# A minibinder against an HxlR-type helix-turn-helix protein

The starting design is a helical minibinder of 91 residues, set against an HTH hxlR-type domain-containing protein from the Terrabacteria group.

Target: MSESNPCCPIEVTLGVIGKKWTVLIIRELFDGKKRFSEIAASLPISSKLLTDRLKELEEHGIINRTIYPEIPPRVEYTLTESGLTLTSVLDALRKWGAQHYANHLCPSKNQPTE

Starting design: DKEEKEVLILIIEYAIKLGLELAKEYYKYKNDPNGNEEEFRRRIRRILRRKRKTILAYLEAFMVMYPDLFKAVLGYEDLEDAIKAFDSIIQ

A model of the two together, with the target as the first chain:
């Protein structure tokens, strides 16, 4: 029995993906499973912040963490079915960004590539 | 869960195995009448450098699976700090 006022659906979405790096982490998982170190290498994100974001995404049911008790142990992250439904949302964000701000320097790409 | 407990056991087993290998080198140094601390330190660094990839894989699994225990036992906030500390030892 619920008596709370309904939230704006956009607020619900922002509660899941609205923190810095979250959308980019999800994007890194679109092409398949990744280890922590692979995600960390692809983004200029600290290990501490990446740990926090992955924990939050797991709690929201957006990613799975799969444990392989081999030697050495391996932990991999994948998108859930729910996480994969964000593809259209992220594509919309990408399209808007490309259309309206393509000429601006991206924060994650302002670093020297030399 | 079952996979989580199994990973912890693997981490502990590797830590013991590594510790015993390093202890063997200390025993050789201590019992060598011509014992040289600098040579002992070089042998330890060589072992750790050889095993760097494996050690870092265990550190990653430890931090990802047991972040509170990782911090409590090793004293590092995250994986990056632990790797820096390890790399400083093997220089």
């Amino acid at each position: 029995m619920s008596e709370s006022n309904p939230c704006c659906p956009i607020e619900v979405t922002l509660g899941v993906i609205g923190k810095k790096w979250t959308v980019l982490i999800i994007r890194e998982l679109f092409d398949g499973k990744k280890r922590f170190s692979e995600i960390a290498a692809s983004l200029p994100i600290s290990s501490k912040l990446l740990t926090d974001r992955l924990k939050e995404l797991e709690e929201h049911g957006i990613i799975n963490r799969t444990i392989y008790p081999e030697i050495p142990p391996r932990v991999e992250y994948t998108l859930t079915e729910s996480g994969l439904t964000l593809t259209s949302v992220l594509d919309a964000l990408r399209k808007w960004g490309a259309q309206h701000y393509a000429n601006h320097l991206c924060p994650s790409k302002n670093q020297p590539t030399e | 869960d079952k996979e989580e407990k199994e990973v912890l056991i693997l981490i502990i087993e590797y830590a013991i195995k590594l510790g015993l290998e390093l202890a063997k080198e200390y025993y050789k140094y201590k019992n060598d009448p011509n014992g040289n601390e600098e040579e002992f330190r070089r042998r330890i660094r060589r072992i750790l450098r050889r095993k760097r990839k494996t050690i870092l894989a265990y550190l990653e699994a430890f931090m990802v699976m047991y972040p509170d225990l990782f911090k409590a036992v090793l004293g590092y906030e995250d994986l990056e700090d632990a790797i820096k500390a390890f790399d400083s030892i093997i220089q």

Every structure here is predicted, and every binding outcome is inferred from those predictions rather than measured.

Binder helix 1 lies along target Ile67 and the proline-rich loop from Pro69 to Pro73, with binder Glu4 forming a salt bridge to target Arg65. Helix 2 reaches from that loop across the target's strands to its Arg35, Phe36 and Ser37. A binder loop meets target Ser47 and Lys48, and the beginning of helix 4 touches target Phe36. Each design below makes one substitution in the running best, initially the starting design.

## Around target Phe36 and Lys48

D78Q replaces a binder loop aspartate that rests against target Ser47 and Lys48 and hydrogen-bonds to the Lys48 backbone. In predicted binding, this design roughly matches the running best and is not kept. Gln78 retains only the packing against Lys48, while binder Glu80 gains a hydrogen bond to Ser47, which may offset the loss.

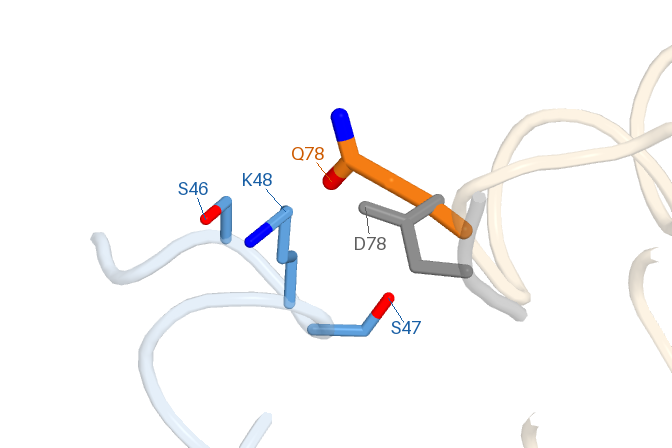
D78Q beside target Ser46, Ser47 and Lys48, with the old side chain gray, the new one orange and target residues blue. Dashes in these pictures mark polar contacts in a single prediction; some don't hold up in repeat predictions, and the text doesn't count them.

M63K changes a helix 2 methionine that lies against target Phe36. Compared with the running best, the design shows a predicted loss of affinity. Lys63 only grazes target Ser47 and Thr51, although binder Glu77 now meets target Lys48. A charged side chain is probably a poor replacement for nonpolar cover on the aromatic ring.

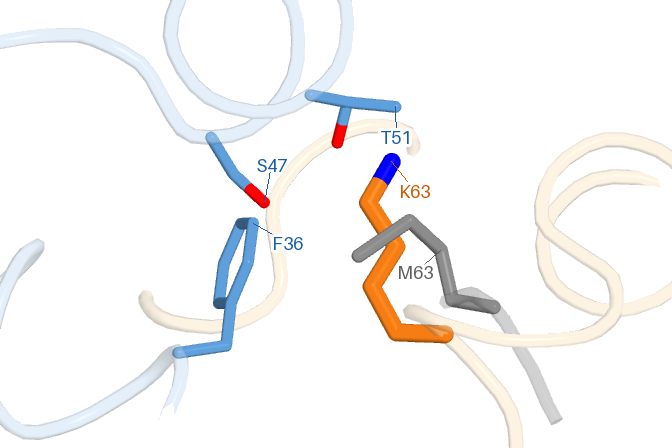
M63K with target Phe36, Ser47 and Thr51.

E60L replaces a helix 2 glutamate that forms a salt bridge with target Arg35, packs against Phe36 and Ser37, and hydrogen-bonds to both their backbones and the Ser37 side chain. The prediction is a large regression from the running best. Leu60 touches only Phe36, and binder Leu10, Met65 and Leu79 lose packing, though binder Glu80 gains bonds to target Ser47. Leucine's side chain cannot hydrogen-bond, which likely removes an anchor for the wider interface.

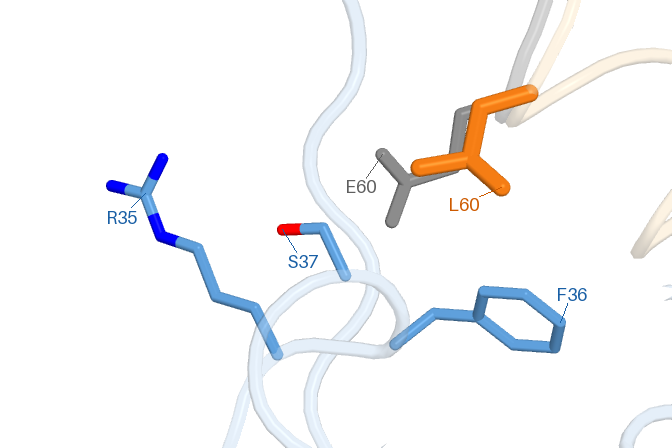
E60L with target Arg35, Phe36 and Ser37.

## Helix 1 and the proline-rich loop

E6W puts tryptophan in place of a helix 1 glutamate that touches target Pro69. Introduced into this binder, it has little effect on predicted binding, so the starting design remains the running best. Trp6 touches the same proline, and its larger ring apparently finds nothing further to cover.

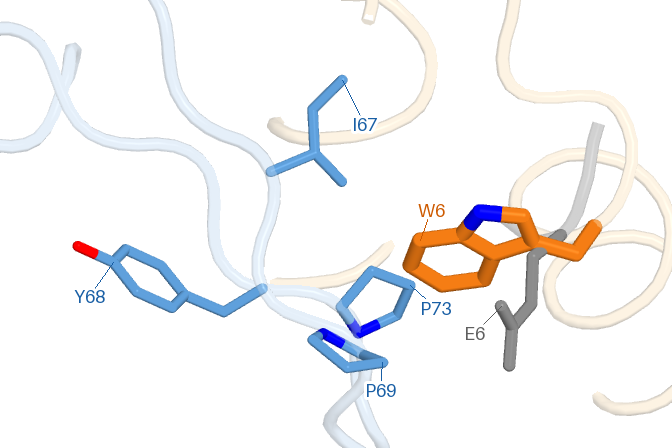
E6W with target Ile67, Tyr68, Pro69 and Pro73.

## Helix 2 and the binder loop

M63Y returns to the binder methionine lying against target Phe36. With this substitution the modelled interaction is reinforced, and the design becomes the running best. Tyr63 keeps the Phe36 contact, adds packing against target Ser47 and hydrogen-bonds to the target Lys48 backbone; binder Glu80 also bonds to Ser47. Tyrosine seems to suit this mixed surface as lysine does not, offering a ring to the nonpolar part and a hydroxyl to the polar edge.

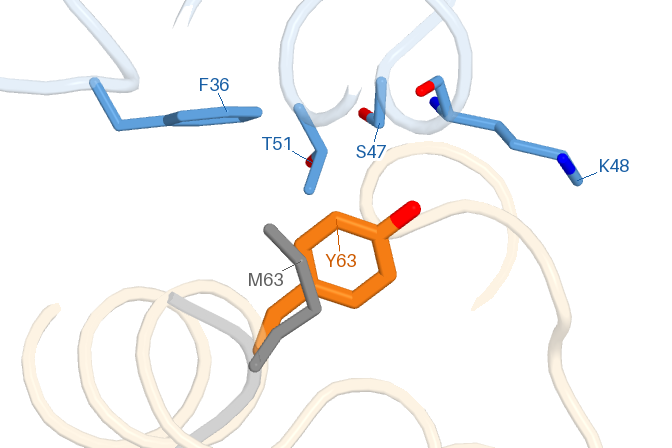
M63Y with target Phe36, Ser47, Lys48 and Thr51.

E77T alters a binder loop glutamate that now leans on target Lys48. Bearing this substitution, the binder is expected to bind about as strongly as before, and Glu77 stays. Threonine makes the same contact, suggesting that a negative charge matters little here despite the neighbouring lysine.

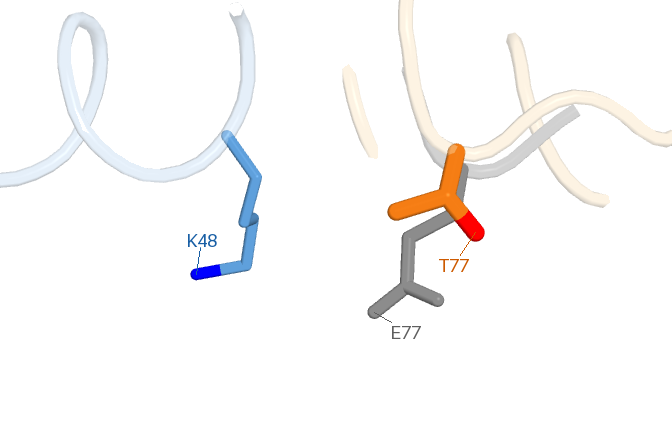
E77T with target Lys48.

E60D shortens the binder glutamate that, in the current model, packs against and hydrogen-bonds to target Phe36 and Ser37. Its computed standing is level with the running best, which is retained. Asp60 keeps its contacts with Ser37 but leaves Phe36. Binder Tyr63 loses its bond to target Lys48, while binder Leu10 and Leu79 gain packing. A carboxylate bonded to Ser37 may be the essential feature.

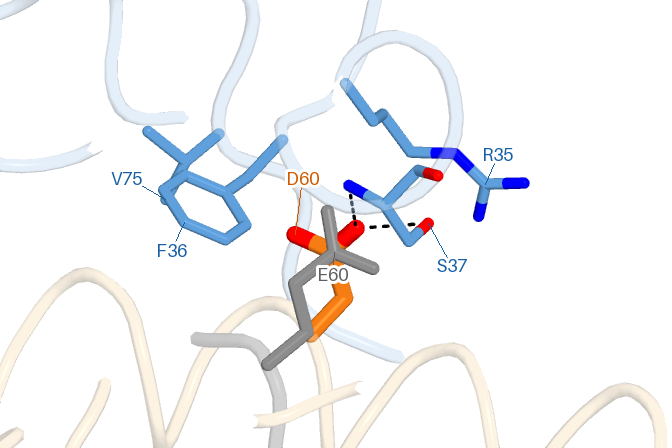
E60D with target Arg35, Phe36, Ser37 and Val75.

V64F enlarges a helix 2 valine that sits against target Phe36 and Val75. Relative to the running best, the design shows a large loss of predicted affinity. No reliable bound arrangement emerges, so the new contacts cannot be read. Plausibly the space fits valine closely, and a phenyl ring prevents the helix from seating.

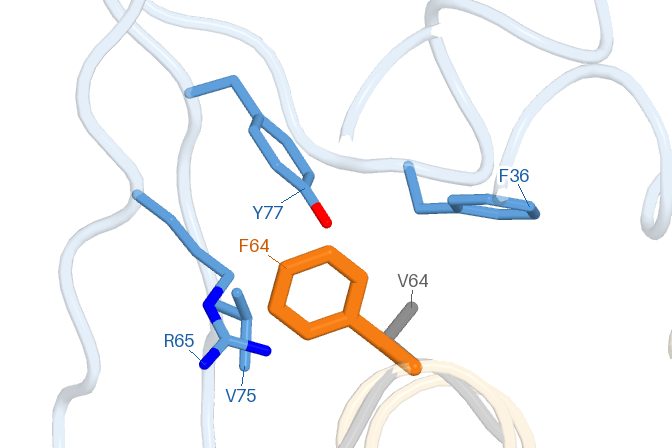
V64F laid onto the earlier design's pose, with target Phe36, Arg65, Val75 and Tyr77.

D78L replaces the binder loop aspartate, which here touches target Ser47 and bonds to the Lys48 backbone. The prediction is an improvement on the running best, and D78L is carried forward alongside M63Y. Leu78 packs against target Lys48, and binder Tyr63 gains a hydrogen bond to Ser47. Since glutamine also reaches Lys48 without benefit, albeit in an earlier background, the gain may reflect leucine's better match to the lysine's hydrocarbon stem.

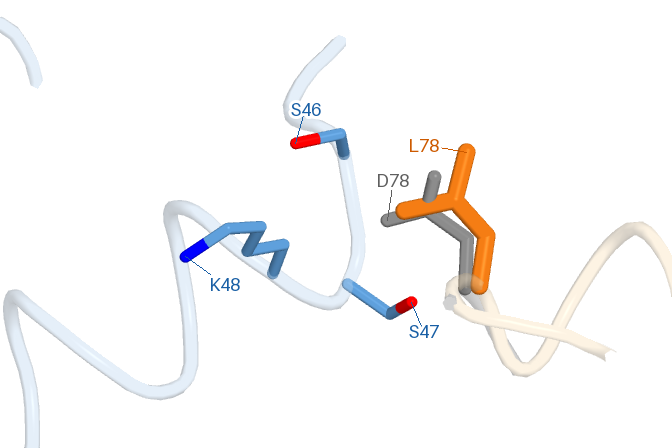
D78L with target Ser46, Ser47 and Lys48.

## The target's strands and their connecting loop

M65L changes a helix 2 methionine resting on target Ile67 and Val75. In this binder it improves predicted binding and joins the running best. Leu65 has the same partners. On helix 1, Glu3 gains contact with target Pro69 and Glu4 with target Ile67, while Leu10 leaves target Pro73. These shifts do not clearly explain the gain, though the less flexible leucine may fit the nonpolar patch better.

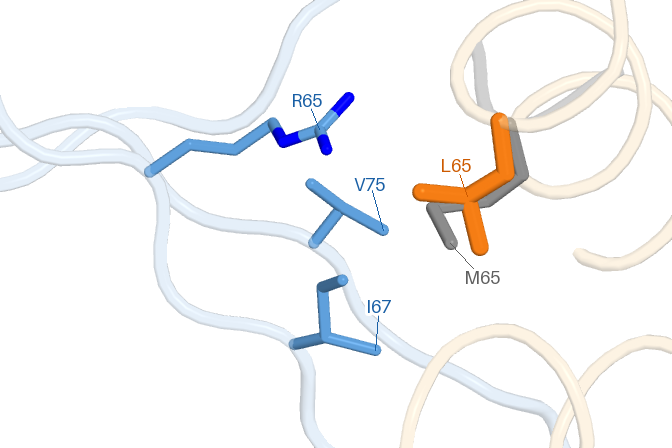
M65L with target Arg65, Ile67 and Val75.

Y58F removes the hydroxyl from a helix 2 tyrosine lying against target Pro72 and Pro73. The modelled interaction is essentially undisturbed, and Tyr58 stays. Phe58 keeps both prolines and adds target Ile71, while binder Leu10 reaches target Glu70. The ring, a common partner for proline, probably does the work.

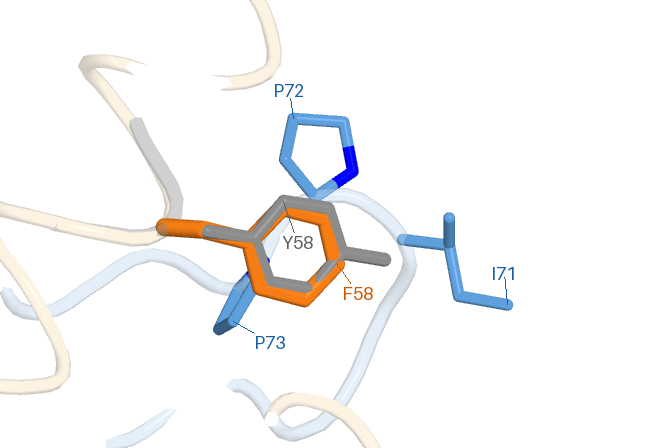
Y58F with target Ile71, Pro72 and Pro73.

## Polar contacts at target Ser37 and Ser47

E60N puts a neutral amide in place of binder Glu60, which in this running best pairs with target Arg35 as well as bonding to Phe36 and Ser37. So substituted, the binder is predicted to bind less strongly. Asn60 merely brushes Phe36 and Ser37. Asparagine is about the size of the tolerated aspartate, so the missing carboxylate is the likely cause.

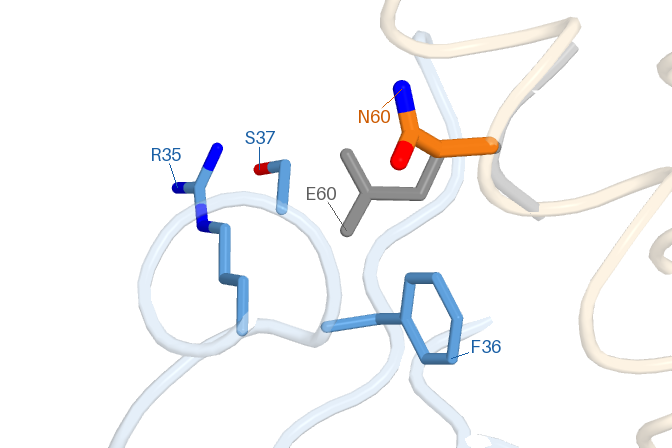
E60N with target Arg35, Phe36 and Ser37.

E60D shortens that same glutamate, now with Leu78 and Leu65 present in the binder. The design ranks about even with the running best in predicted binding and is not adopted. Asp60 hydrogen-bonds to the backbone and side chain of target Ser37, and binder Leu10 touches target Glu70. The salt bridge to target Arg35 thus appears dispensable.

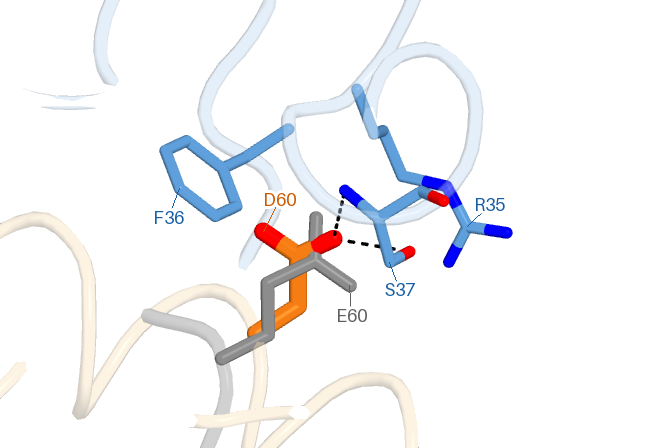
E60D with target Arg35, Phe36 and Ser37.

E80K reverses the charge of a helix 4 glutamate that hydrogen-bonds to the backbone and side chain of target Ser47. Against the running best, computed affinity falls sharply. Lys80 scarcely reaches Ser47, and binder Tyr63 loses its bond to that serine, although binder Leu78 now touches it. Besides breaking these bonds, the lysine may be repelled by nearby target Lys48.

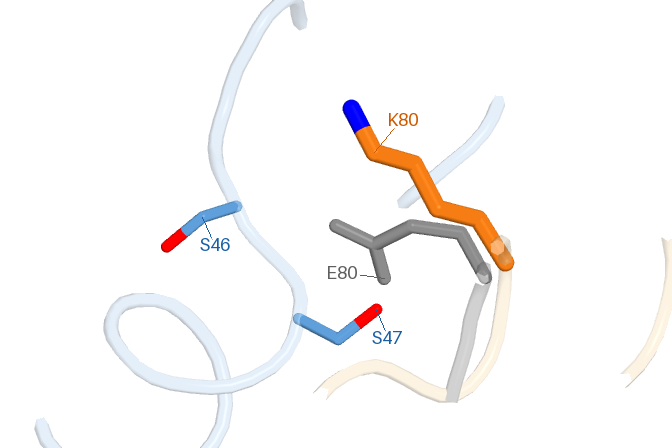
E80K with target Ser46 and Ser47.

## Along helix 2

L65N places a polar side chain where the binder's leucine covers target Ile67 and Val75. The computed result is a regression from the running best. Asn65 hydrogen-bonds to target Arg65 but gives up both nonpolar partners. The new bond apparently cannot repay the packing that leucine and methionine each supply.

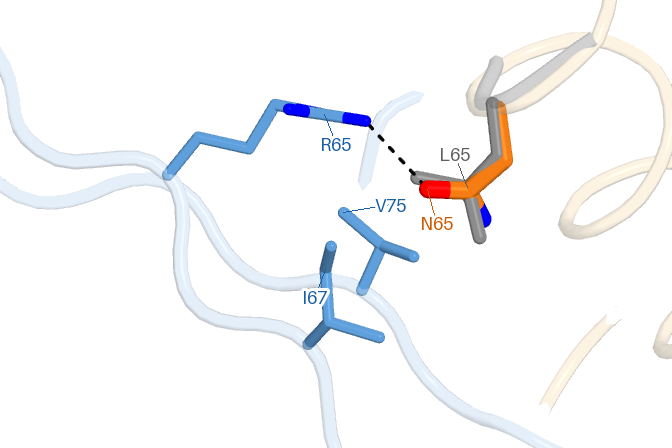
L65N with target Arg65, Ile67 and Val75.

E60H exchanges the binder glutamate that engages target Arg35, Phe36 and Ser37 for histidine. Introducing it impairs predicted binding. His60 rests on Ser37 without hydrogen bonds; binder Val64 loses target Val75, while binder Leu10 regains target Pro73. As with asparagine, polarity alone seems insufficient.

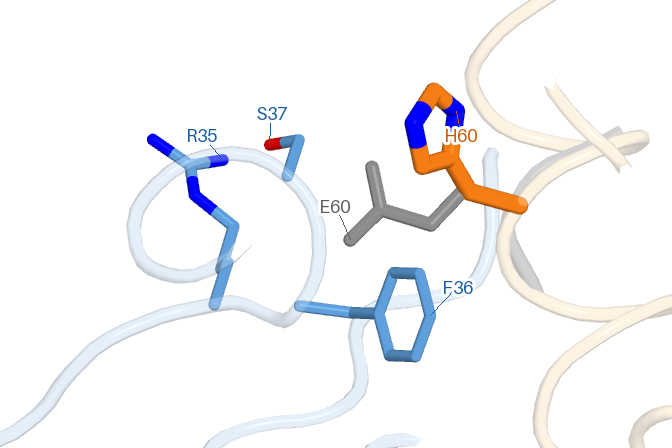
E60H with target Arg35, Phe36 and Ser37.

E39D shortens a helix 2 glutamate that has no lasting contact with the target. The substitution leaves the predicted interaction much as it is and is not kept. Asp39 also stays clear of the target, which presumably explains the indifference.

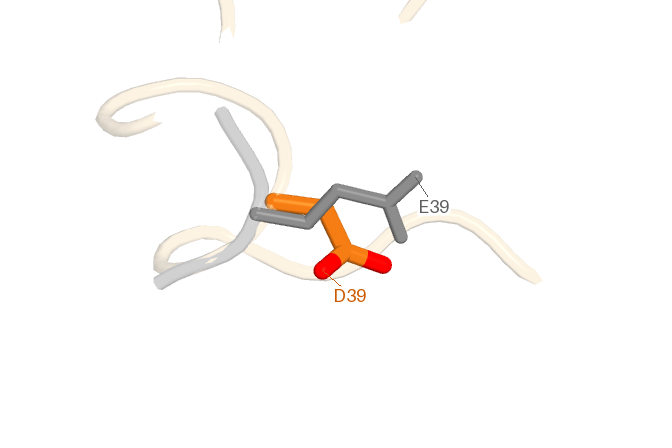
E39D, with no target residue near enough to be drawn.

## Helix 4 and target Ser47

E80S swaps the binder glutamate bonded to target Ser47 for a small serine. With this substitution, the binder is expected to bind less strongly. Ser80 makes only a glancing contact, and binder Tyr63 and the backbone of binder Leu79 both lose hydrogen bonds to Ser47, though binder Leu78 settles against it. Serine is probably too short, and it also lacks the charge.

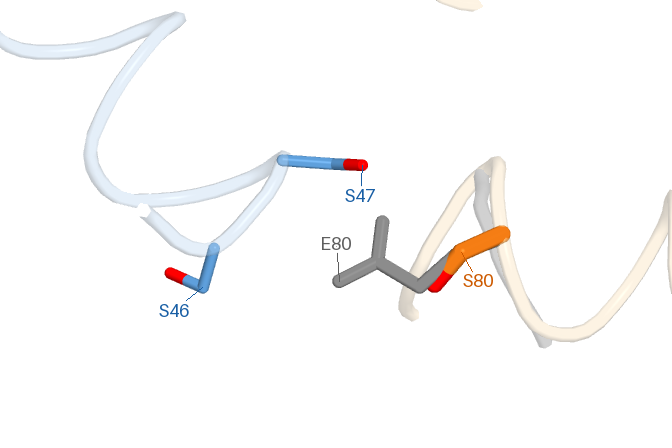
E80S with target Ser46 and Ser47.

E80Q keeps the length of that Ser47-bonded glutamate but removes its charge. In the prediction, this design underperforms the running best. Gln80 preserves the bonds to the backbone and side chain of target Ser47, yet binder Tyr63 again loses its own as binder Leu78 moves into contact. The negative charge itself may matter, or the arrangement it supports around the serine.

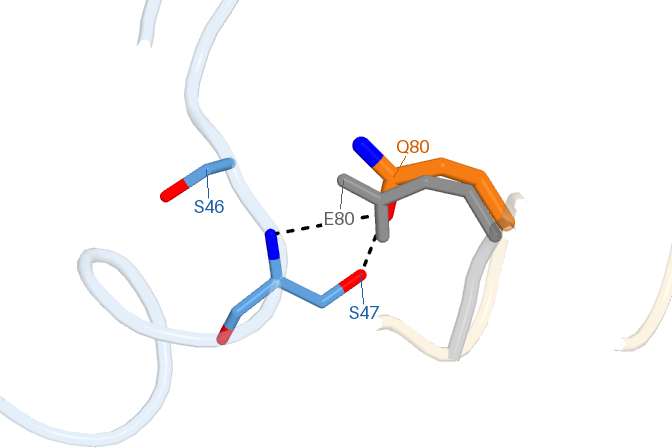
E80Q with target Ser46 and Ser47.

## The interface as a whole

The best design of the series carries M63Y, M65L and D78L. Its predicted binding ranks far above that of the starting design, and its interface is modelled with confidence.

Final design: DKEEKEVLILIIEYAIKLGLELAKEYYKYKNDPNGNEEEFRRRIRRILRRKRKTILAYLEAFYVLYPDLFKAVLGYELLEDAIKAFDSIIQ

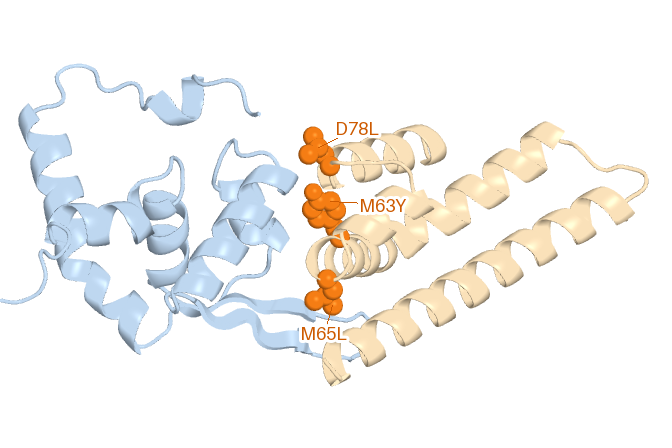
The final complex, with the target pale blue, the binder pale orange and side chains that differ from the start as orange spheres.

Against this target, the predictions favor acidic anchors at the serines: glutamate or aspartate at binder position 60 for target Ser37, and glutamate at binder position 80 for target Ser47. They also favor well-fitted packing, with binder Tyr63 spanning target Phe36 and Ser47, a compact Val64 against target Phe36 and Val75, Leu65 on target Ile67 and Val75, and Leu78 along target Lys48. Either tyrosine or phenylalanine serves at binder position 58, and positions 6, 39 and 77 tolerate the substitutions tried.

The binder changes to avoid, by these predictions, are lysine at 63, a polar residue such as asparagine at 65, a bulky ring at 64, and loss of the carboxylate at 60 or 80, especially to leucine at 60 or lysine at 80.